A phenylalanine on one of the target's helices sits at the centre of this site, with small and aliphatic side chains around it and charged residues at the edges. The target is an IST1-like protein from the flowering plant group Pentapetalae, possibly a single domain of it, and the binder is a 63-residue helical minibinder. All structures and binding effects described here are model predictions, not experimental results.

Target sequence: MLDGLLKSKFYSRCKSDIKQTRARVELIKKKRNAMQKYLRNDIADLLKNGLDYNAYGRAEGLLNELDRSSCFEFVDQCCVTIANNLGTMDKQRECPQECREAVASLMFGAAILAELPELRQLRTLFSERYTNALEFYVDKQFMEKLKPSRPSKETKLQLLQEIAAGSGMEWSSKALENQLFHETAGKKVRPAE

Starting binder: MRRRKARRFRRLFRIFKRRYPDNPFVQLLFSFLYDWFDDADDDDDNDDDVDAVFEALYRFPFD

Backbone model:
Amino acid sequence: MLDGLLKSKFYSRCKSDIKQTRARVELIKKKRNAMQKYLRNDIADLLKNGLDYNAYGRAEGLLNELDRSSCFEFVDQCCVTIANNLGTMDKQRECPQECREAVASLMFGAAILAELPELRQLRTLFSERYTNALEFYVDKQFMEKLKPSRPSKETKLQLLQEIAAGSGMEWSSKALENQLFHETAGKKVRPAE
Amino acid sequence: MRRRKARRFRRLFRIFKRRYPDNPFVQLLFSFLYDWFDDADDDDDNDDDVDAVFEALYRFPFD
Repeated sequence: MLDGLLKSKFYSRCKSDIKQTRARVELIKKKRNAMQKYLRNDIADLLKNGLDYNAYGRAEGLLNELDRSSCFEFVDQCCVTIANNLGTMDKQRECPQECREAVASLMFGAAILAELPELRQLRTLFSERYTNALEFYVDKQFMEKLKPSRPSKETKLQLLQEIAAGSGMEWSSKALENQLFHETAGKKVRPAE
Repeated sequence: MRRRKARRFRRLFRIFKRRYPDNPFVQLLFSFLYDWFDDADDDDDNDDDVDAVFEALYRFPFD
């Protein structure tokens, strides 16, 4: 019998689950990239037609879409890290230092990223294999991007400027900034009573 | 966080802590969700996100 042809159950399951995760992430990234391009072009068209306030209203959706896409890019990077170290992971009981962030982040993301049911399989596999406290290694930027954010006015205006510049457009945010300031100032409430 | 959603969150947290008392990811997850939902007290924008997260937690327990 050729002993060198036998692989551990951990190695085989992890390799398979990583492959399935990466395949689904690739499909998700393609769909979300197409949506991002659509949203950018929609905003650019609004700016070209002088509909600056409408473009401003669309900016939050695009910023949240970008954050979600970067979460999937990070998941893929975690999968690559694990794939590159799978042999070392199979040879020892403790999670290698090089993989702790990736393993912990995938285990955490399994609860939030419903689009990746394969992460639940990975969470189960890693929970069975590793008993040490990995939760301290979850990537903090990944955690923050899993939440929808309310970007600041300044962040939204910067996005509009970048879209205008990328479309070859001469656009100034000054008129929109004045409109946003007047709407904020006019909505200030002072107790008359 | 709306009062109804705050009560639903605390109920789920107690259930998960009782069911998985030794799982450190449960505490990390619920600390994260509490911060998320507490910051998200605007009216309708986050209701669907909250419901989706609770649905996912209900379907994929920490066994």

In the starting model, the binder's second helix lays F25, L28, L29 and F32 against that phenylalanine, target F108. Binder W36 reaches target K147 and P148, while the end of the third helix lies near target A111, R120 and R123. Each round edits the baseline, meaning the best design so far, and is judged against it.

## Round 1: L28

The edit L28->F is predicted to weaken binding sharply. In the baseline, this second-helix leucine fits among target F108, E135, V138 and M143. The variant yields no reliable bound structure, so its contacts cannot be read. A rigid ring may suit this space less well than leucine does, and the baseline keeps L28.

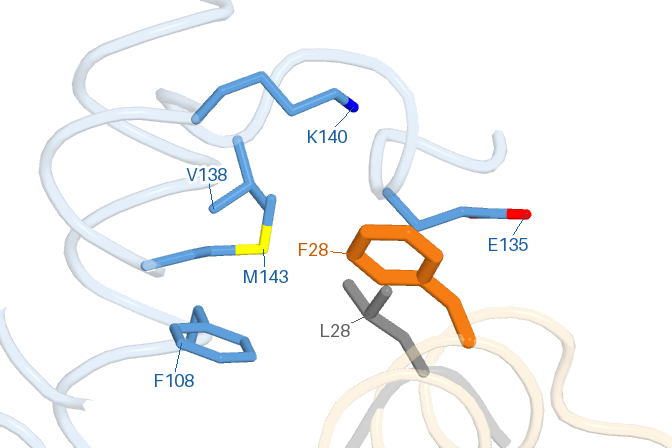
The L28->F edit near target F108, E135, V138 and M143, with the old side chain in gray, the new one in orange and target residues in blue. Only one of the repeated predictions is pictured each time, with dashes for its possible hydrogen bonds; the text goes by what most predictions agree on, which may be fewer bonds.

## Round 2: P24

With P24->G, the design outperforms the baseline in silico. The second-helix proline rests against target E135, whereas glycine only grazes N132 and E135. Since direct contact shrinks, the benefit may come from the backbone: removing the proline ring could let the helix settle more comfortably beside F25. G24 enters the baseline.

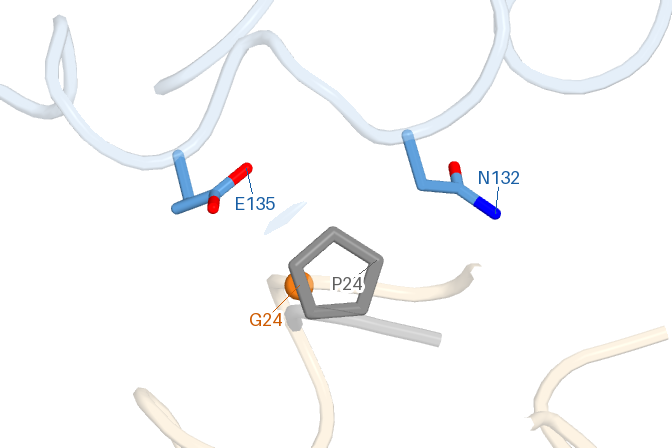
The P24->G edit beside target N132 and E135.

## Round 3: D22, W36 and D63

Together, D22->G, W36->R and D63->N are expected to reduce affinity. Loop position 22 makes no lasting contact with the target in either form. Terminal residue 63 brushes target T124 and S127, adding a light touch on E128 as asparagine.

The clearest change is at binder position 36, where arginine keeps tryptophan's contact with target P148 but loses K147. The salt bridge from binder D39 to K147 also disappears. This round alone cannot apportion the loss, and none of the edits is kept.

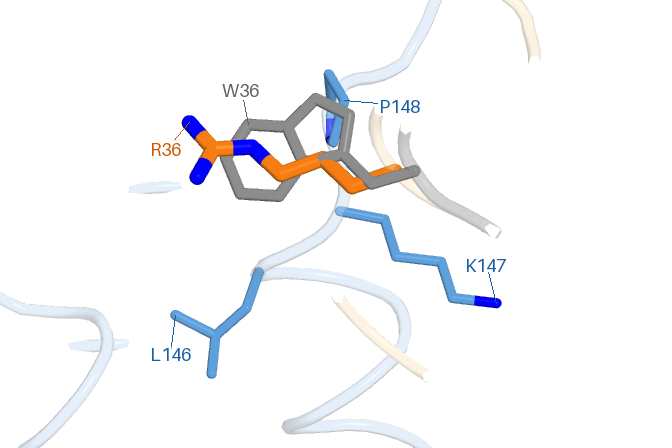
The W36->R edit with target L146, K147 and P148.

## Round 4: W36

Made alone, W36->R also underperforms in silico. Again the contact with target P148 survives, while both the packing against K147 and the D39 salt bridge are lost. This edit is therefore enough to produce a setback like the previous one. Tryptophan offers a broad, neutral face to the lysine's hydrocarbon stem, whereas arginine probably brings an unwelcome positive charge close to it. W36 stays.

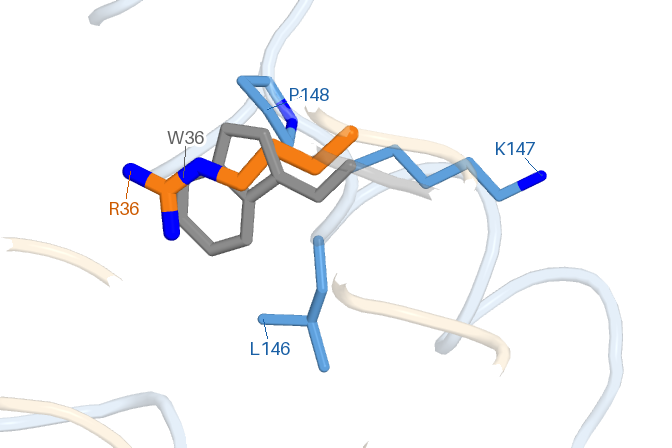
The W36->R edit alongside target L146, K147 and P148.

## Round 5: L29, W36 and P61

The combination of L29->I, W36->Y and P61->W leaves predicted binding about the same. On the second helix, I29 holds target F108 and A111 but lets go of I112. Y36 retains only P148, and the bridge from binder D39 to target K147 is lost.

On the third helix, W61 keeps the backbone hydrogen bond to target R123 and adds packing against M107, A110, A111 and R123. Binder F60 gains A110 and A111, while F62 leaves R123. Gains and losses may cancel, or a neutral ring may simply be tolerated at position 36 better than arginine. The baseline is unchanged.

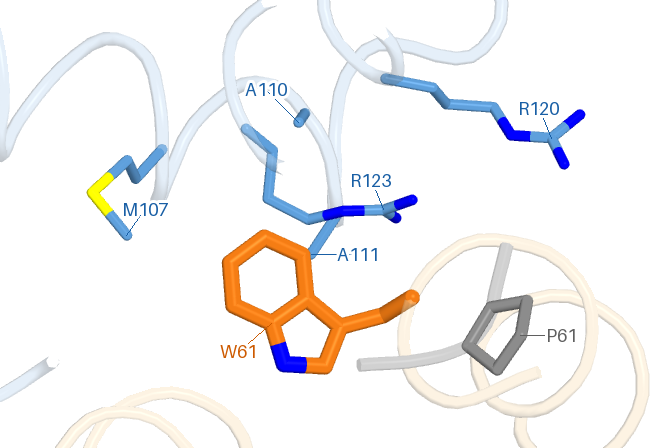
The P61->W edit among target M107, A110, A111, R120 and R123.

## Round 6: L29

By itself, L29->I has no clear effect on expected affinity. Isoleucine again touches target F108 and A111 without reaching I112. The two side chains are equally large and similarly hydrophobic, which probably explains the tolerance, and the I112 contact from this position appears dispensable. The baseline retains leucine.

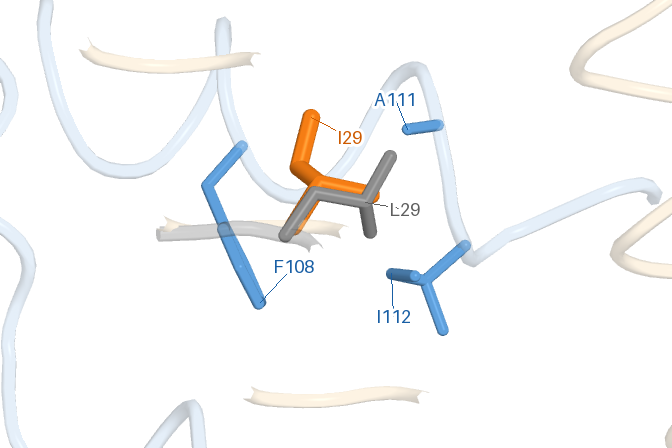
The L29->I edit facing target F108, A111 and I112.

## Round 7: P21, F25 and F32

The edits P21->R, F25->M and F32->Y are jointly predicted to strengthen binding. Loop residue 21 stays clear of the target before and after. M25 preserves phenylalanine's contacts with target A104, M107, F108, L134 and E135 and trades N132 for V138, as a flexible hydrophobic chain might in an uneven pocket.

Y32 still lies against target F108, I112, M143 and K147. It gives up L146 but forms hydrogen bonds to the backbone of M143 and K147, which phenylalanine's ring cannot do.

Elsewhere, binder R59 gains a hydrogen bond to the backbone of target A111 and contact with A114, though it approaches the like-charged R120. Binder F62 leaves target R123, and the D39 bridge to K147 is lost, so that bridge is not required for a better prediction. No edit can be credited individually, and all three join the baseline.

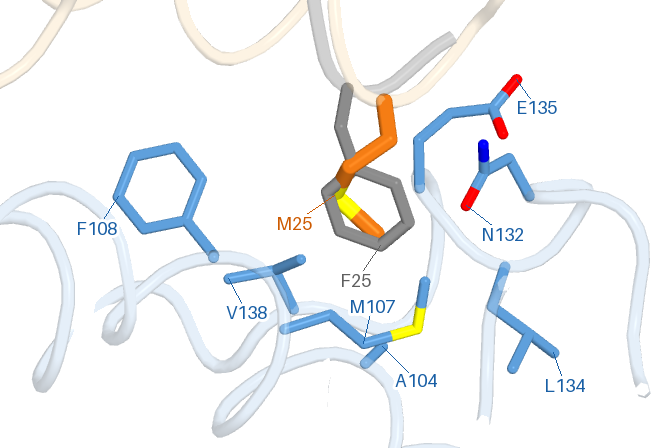
The F25->M edit with target A104, M107, F108, L134, E135 and V138.

## Round 8: L28, R59 and P61

A variant carrying L28->F, R59->K and P61->S underperforms the baseline in silico. This time F28 is modelled at the interface, touching the same target residues as leucine, so the ring can be accommodated but reaches nothing new.

On the third helix, K59 loses arginine's packing and hydrogen bond at target A111, along with the backbone hydrogen bond to R123. It remains against A114 and close to the positive R120. S61 gives up proline's contact with R123. Binder D63 gains salt bridges to R120 and R123, but these do not rescue the variant. Any of the edits could contribute, and all are dropped.

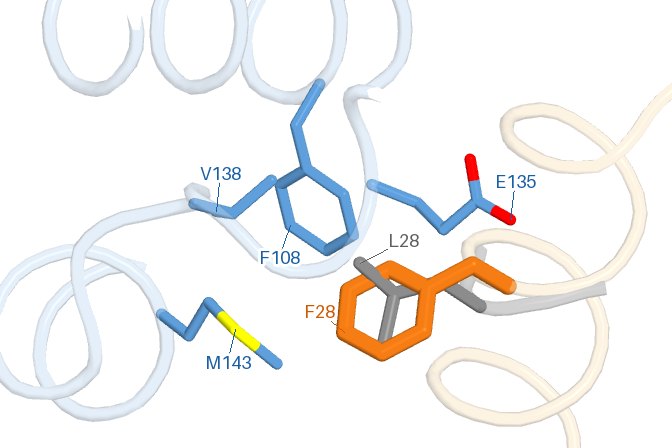
The L28->F edit among target F108, E135, V138 and M143.

## Round 9: A56

A56->I is expected to enhance affinity. The third-helix alanine scarcely reaches target A111 and I112, while isoleucine sits firmly against both. The larger side chain probably fills a gap over this hydrophobic patch, which binder L29 also contacts.

The binder's tail shifts too: P61 leaves target R123, and D63 settles against R120 with salt bridges to both arginines. These changes may share in the benefit. I56 is carried forward.

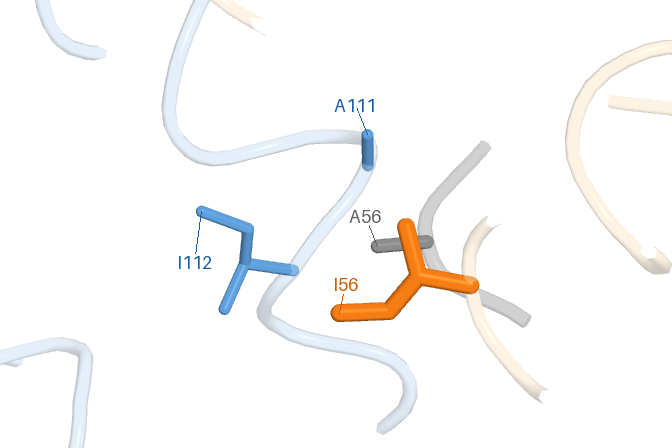
The A56->I edit opposite target A111 and I112.

## Round 10: L29, N46 and D63

Predicted binding weakens with L29->F, N46->F and D63->S. F29 touches target F108, A111 and I112 just as leucine does. In the loop, F46 loses asparagine's faint contact with target R150.

S63 lacks aspartate's negative charge and detaches from target R120 and R123. Binder R59 gains packing against A111 and R120, and P61 returns to R123. The lost salt bridges are a plausible cause, although the phenylalanines cannot be excluded. The baseline stands.

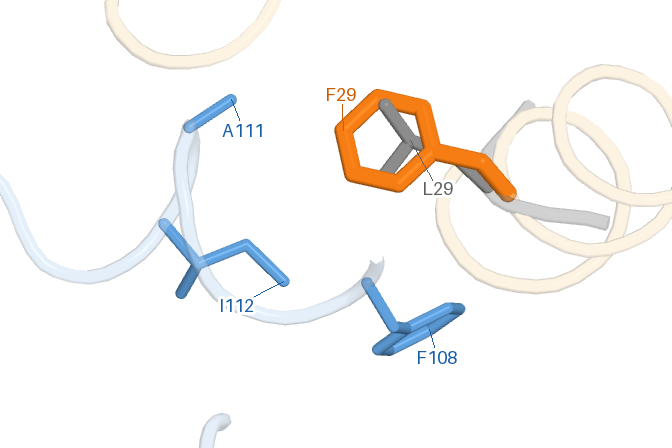
The L29->F edit with target F108, A111 and I112.

## Round 11: K5, L29 and F60

Combining K5->P, L29->I and F60->N is expected to reduce affinity. Position 5 does not engage the target, but proline there could disrupt the binder's first helix. I29 loses target I112 as before, and N60 loses phenylalanine's light contacts with A111 and R123.

Binder I56 also leaves target A111 and D63 releases R120, while P61 gains A111 and a backbone hydrogen bond to R123. Because L29->I is neutral on an earlier baseline, the other edits are the likelier causes, though neither is isolated. None is adopted.

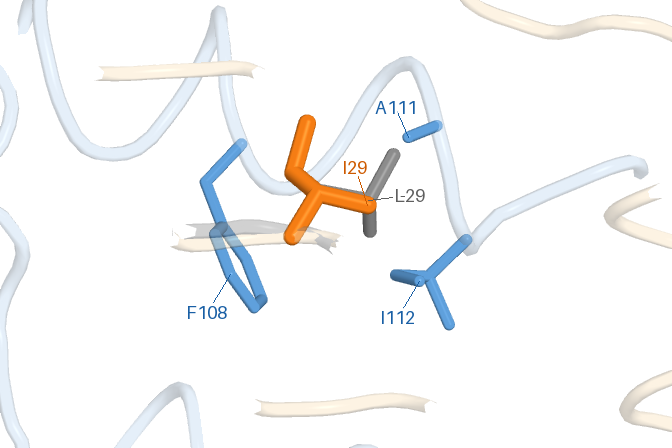
The L29->I edit near target F108, A111 and I112.

## Round 12: D35

D35->E performs on a par with the baseline in silico. This second-helix aspartate has no persistent partner on the target, and the longer glutamate just reaches K147. The opposite charges form no salt bridge, and so marginal a contact seems to add little. D35 remains.

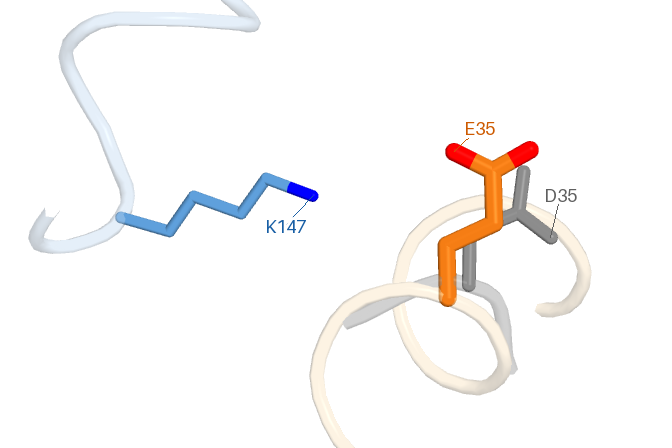
The D35->E edit near target K147.

## Round 13: Y32

Y32->M is predicted to weaken binding substantially. Methionine keeps target F108 and K147 but loses I112, M143 and tyrosine's hydrogen bonds to the target backbone. Binder L29 also slips from A111 and D63 from R120, although R59 gains contact with R120 and a backbone hydrogen bond to R123.

Both phenylalanine and tyrosine span this part of the site, which suggests that hydrophobicity without a ring is insufficient. The baseline keeps Y32.

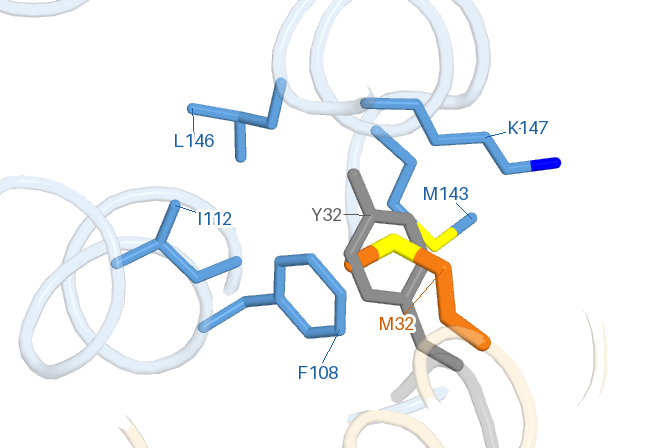
The Y32->M edit among target F108, I112, M143, L146 and K147.

## Round 14: D43

Expected affinity is essentially unchanged by D43->E. The loop aspartate forms a salt bridge with target R150, which glutamate preserves while adding some packing against the same residue. The flexible loop apparently accommodates either length of acidic side chain. D43 is retained.

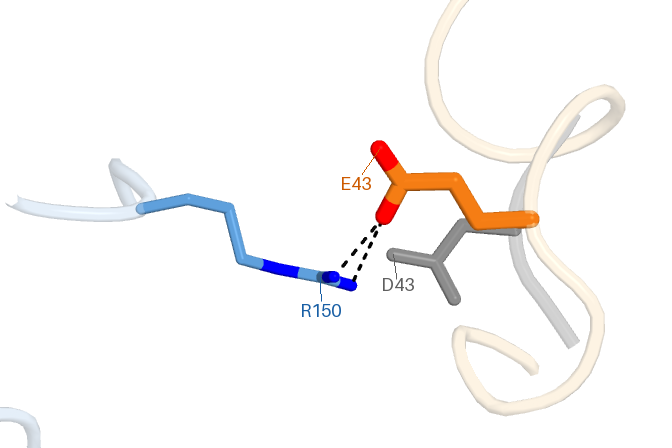
The D43->E edit beside target R150.

## Round 15: D49

The D49->N variant underperforms by a wide margin in silico. The third-helix aspartate only skims target P148, asparagine makes no stable contact, and binder F60 gains packing against R123. These small changes do not explain the result. The negative charge might stabilize the start of the helix or complement the target's nearby positive residues. D49 stays in place.

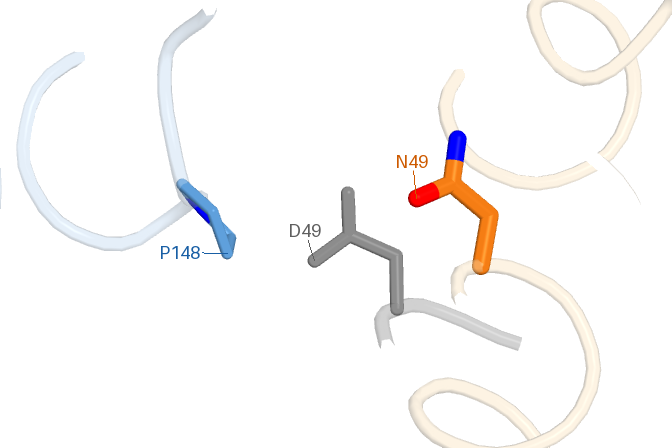
The D49->N edit near target P148.

## Round 16: F54

F54->I is expected to lower affinity. Neither side chain at this third-helix position contacts the target, yet binder L29 loses A111 and D63 loses its packing and salt bridge with R120. The effect appears indirect, perhaps because the ring supports the binder's own fold and positions its helices. The edit is discarded.

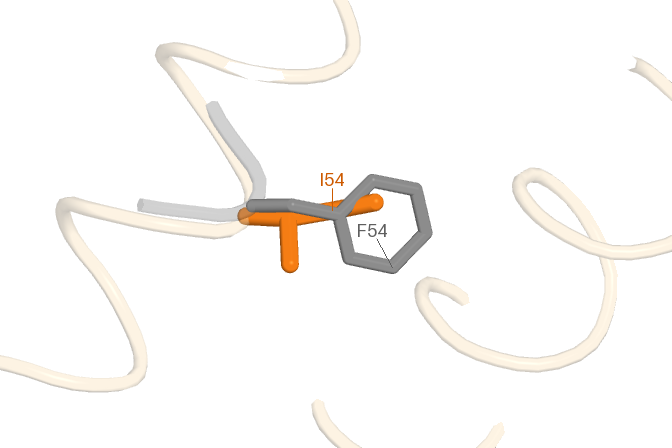
The F54->I edit, with no target residue close enough to be drawn.

## Round 17: Y32

With Y32->D, predicted binding is much weaker. Tyrosine bridges target F108, I112, M143 and K147, whereas the aspartate variant cannot be placed on the target with confidence. A short, charged side chain would leave this largely hydrophobic surface poorly covered. Together with the methionine result, this points to a need for an aromatic ring, and Y32 is kept.

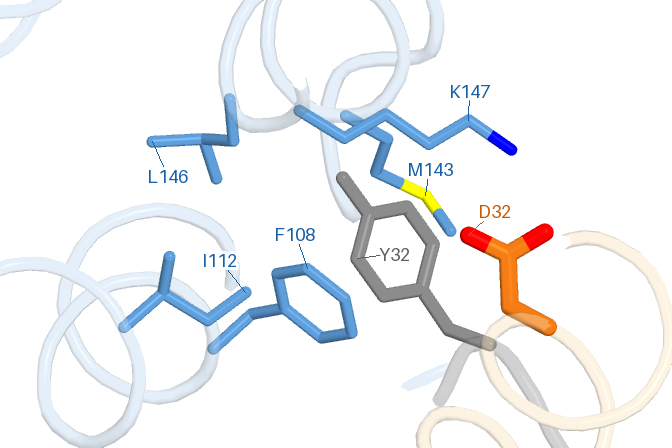
The Y32->D variant laid onto the earlier design's pose, with target F108, I112, M143, L146 and K147.

## The final design

The best design overall is the baseline reached in round 9, carrying P21->R, P24->G, F25->M, F32->Y and A56->I. It far outperforms the starting binder in silico, and its interface is predicted with confidence.

Final binder: MRRRKARRFRRLFRIFKRRYRDNGMVQLLFSYLYDWFDDADDDDDNDDDVDAVFEILYRFPFD

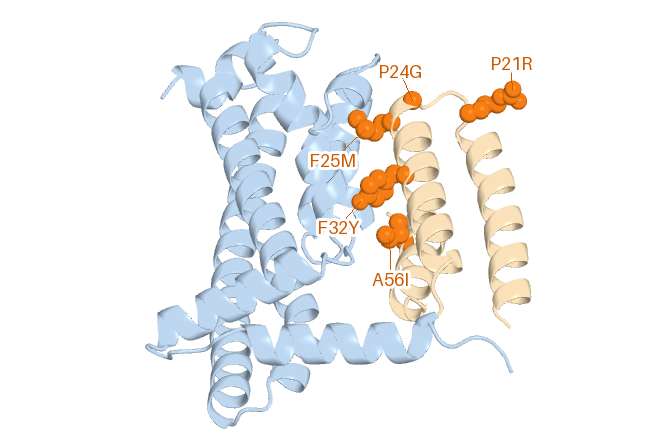
The whole final complex, with the target in pale blue, the binder in pale orange and the side chains that differ from the start as orange spheres.

## What the predictions favor

The predictions favor a hydrophobic helix face around target F108, supplied by binder positions 25, 28, 29 and 32. Methionine suits position 25, though its own contribution is not isolated. Leucine is preferred to phenylalanine at 28, and leucine or isoleucine serves at 29. Position 32 calls for an aromatic ring, with tyrosine also able to hydrogen-bond to the backbone of target M143 and K147. Glycine is favored over proline at 24, and isoleucine over alanine at 56, opposite target A111 and I112.

At the edges, the favored binder presents W36 to target K147 and P148, an acidic residue at 43 to R150, and the R59 side chain to the backbone of A111. Binder D63 pairs with target R120 and R123, although those bridges alone do not ensure a better prediction.

The models argue against arginine at binder position 36 and against methionine or aspartate at 32. They also favor preserving binder D49 and F54, which make little or no contact with the target but lower predicted affinity when changed to asparagine and isoleucine, respectively.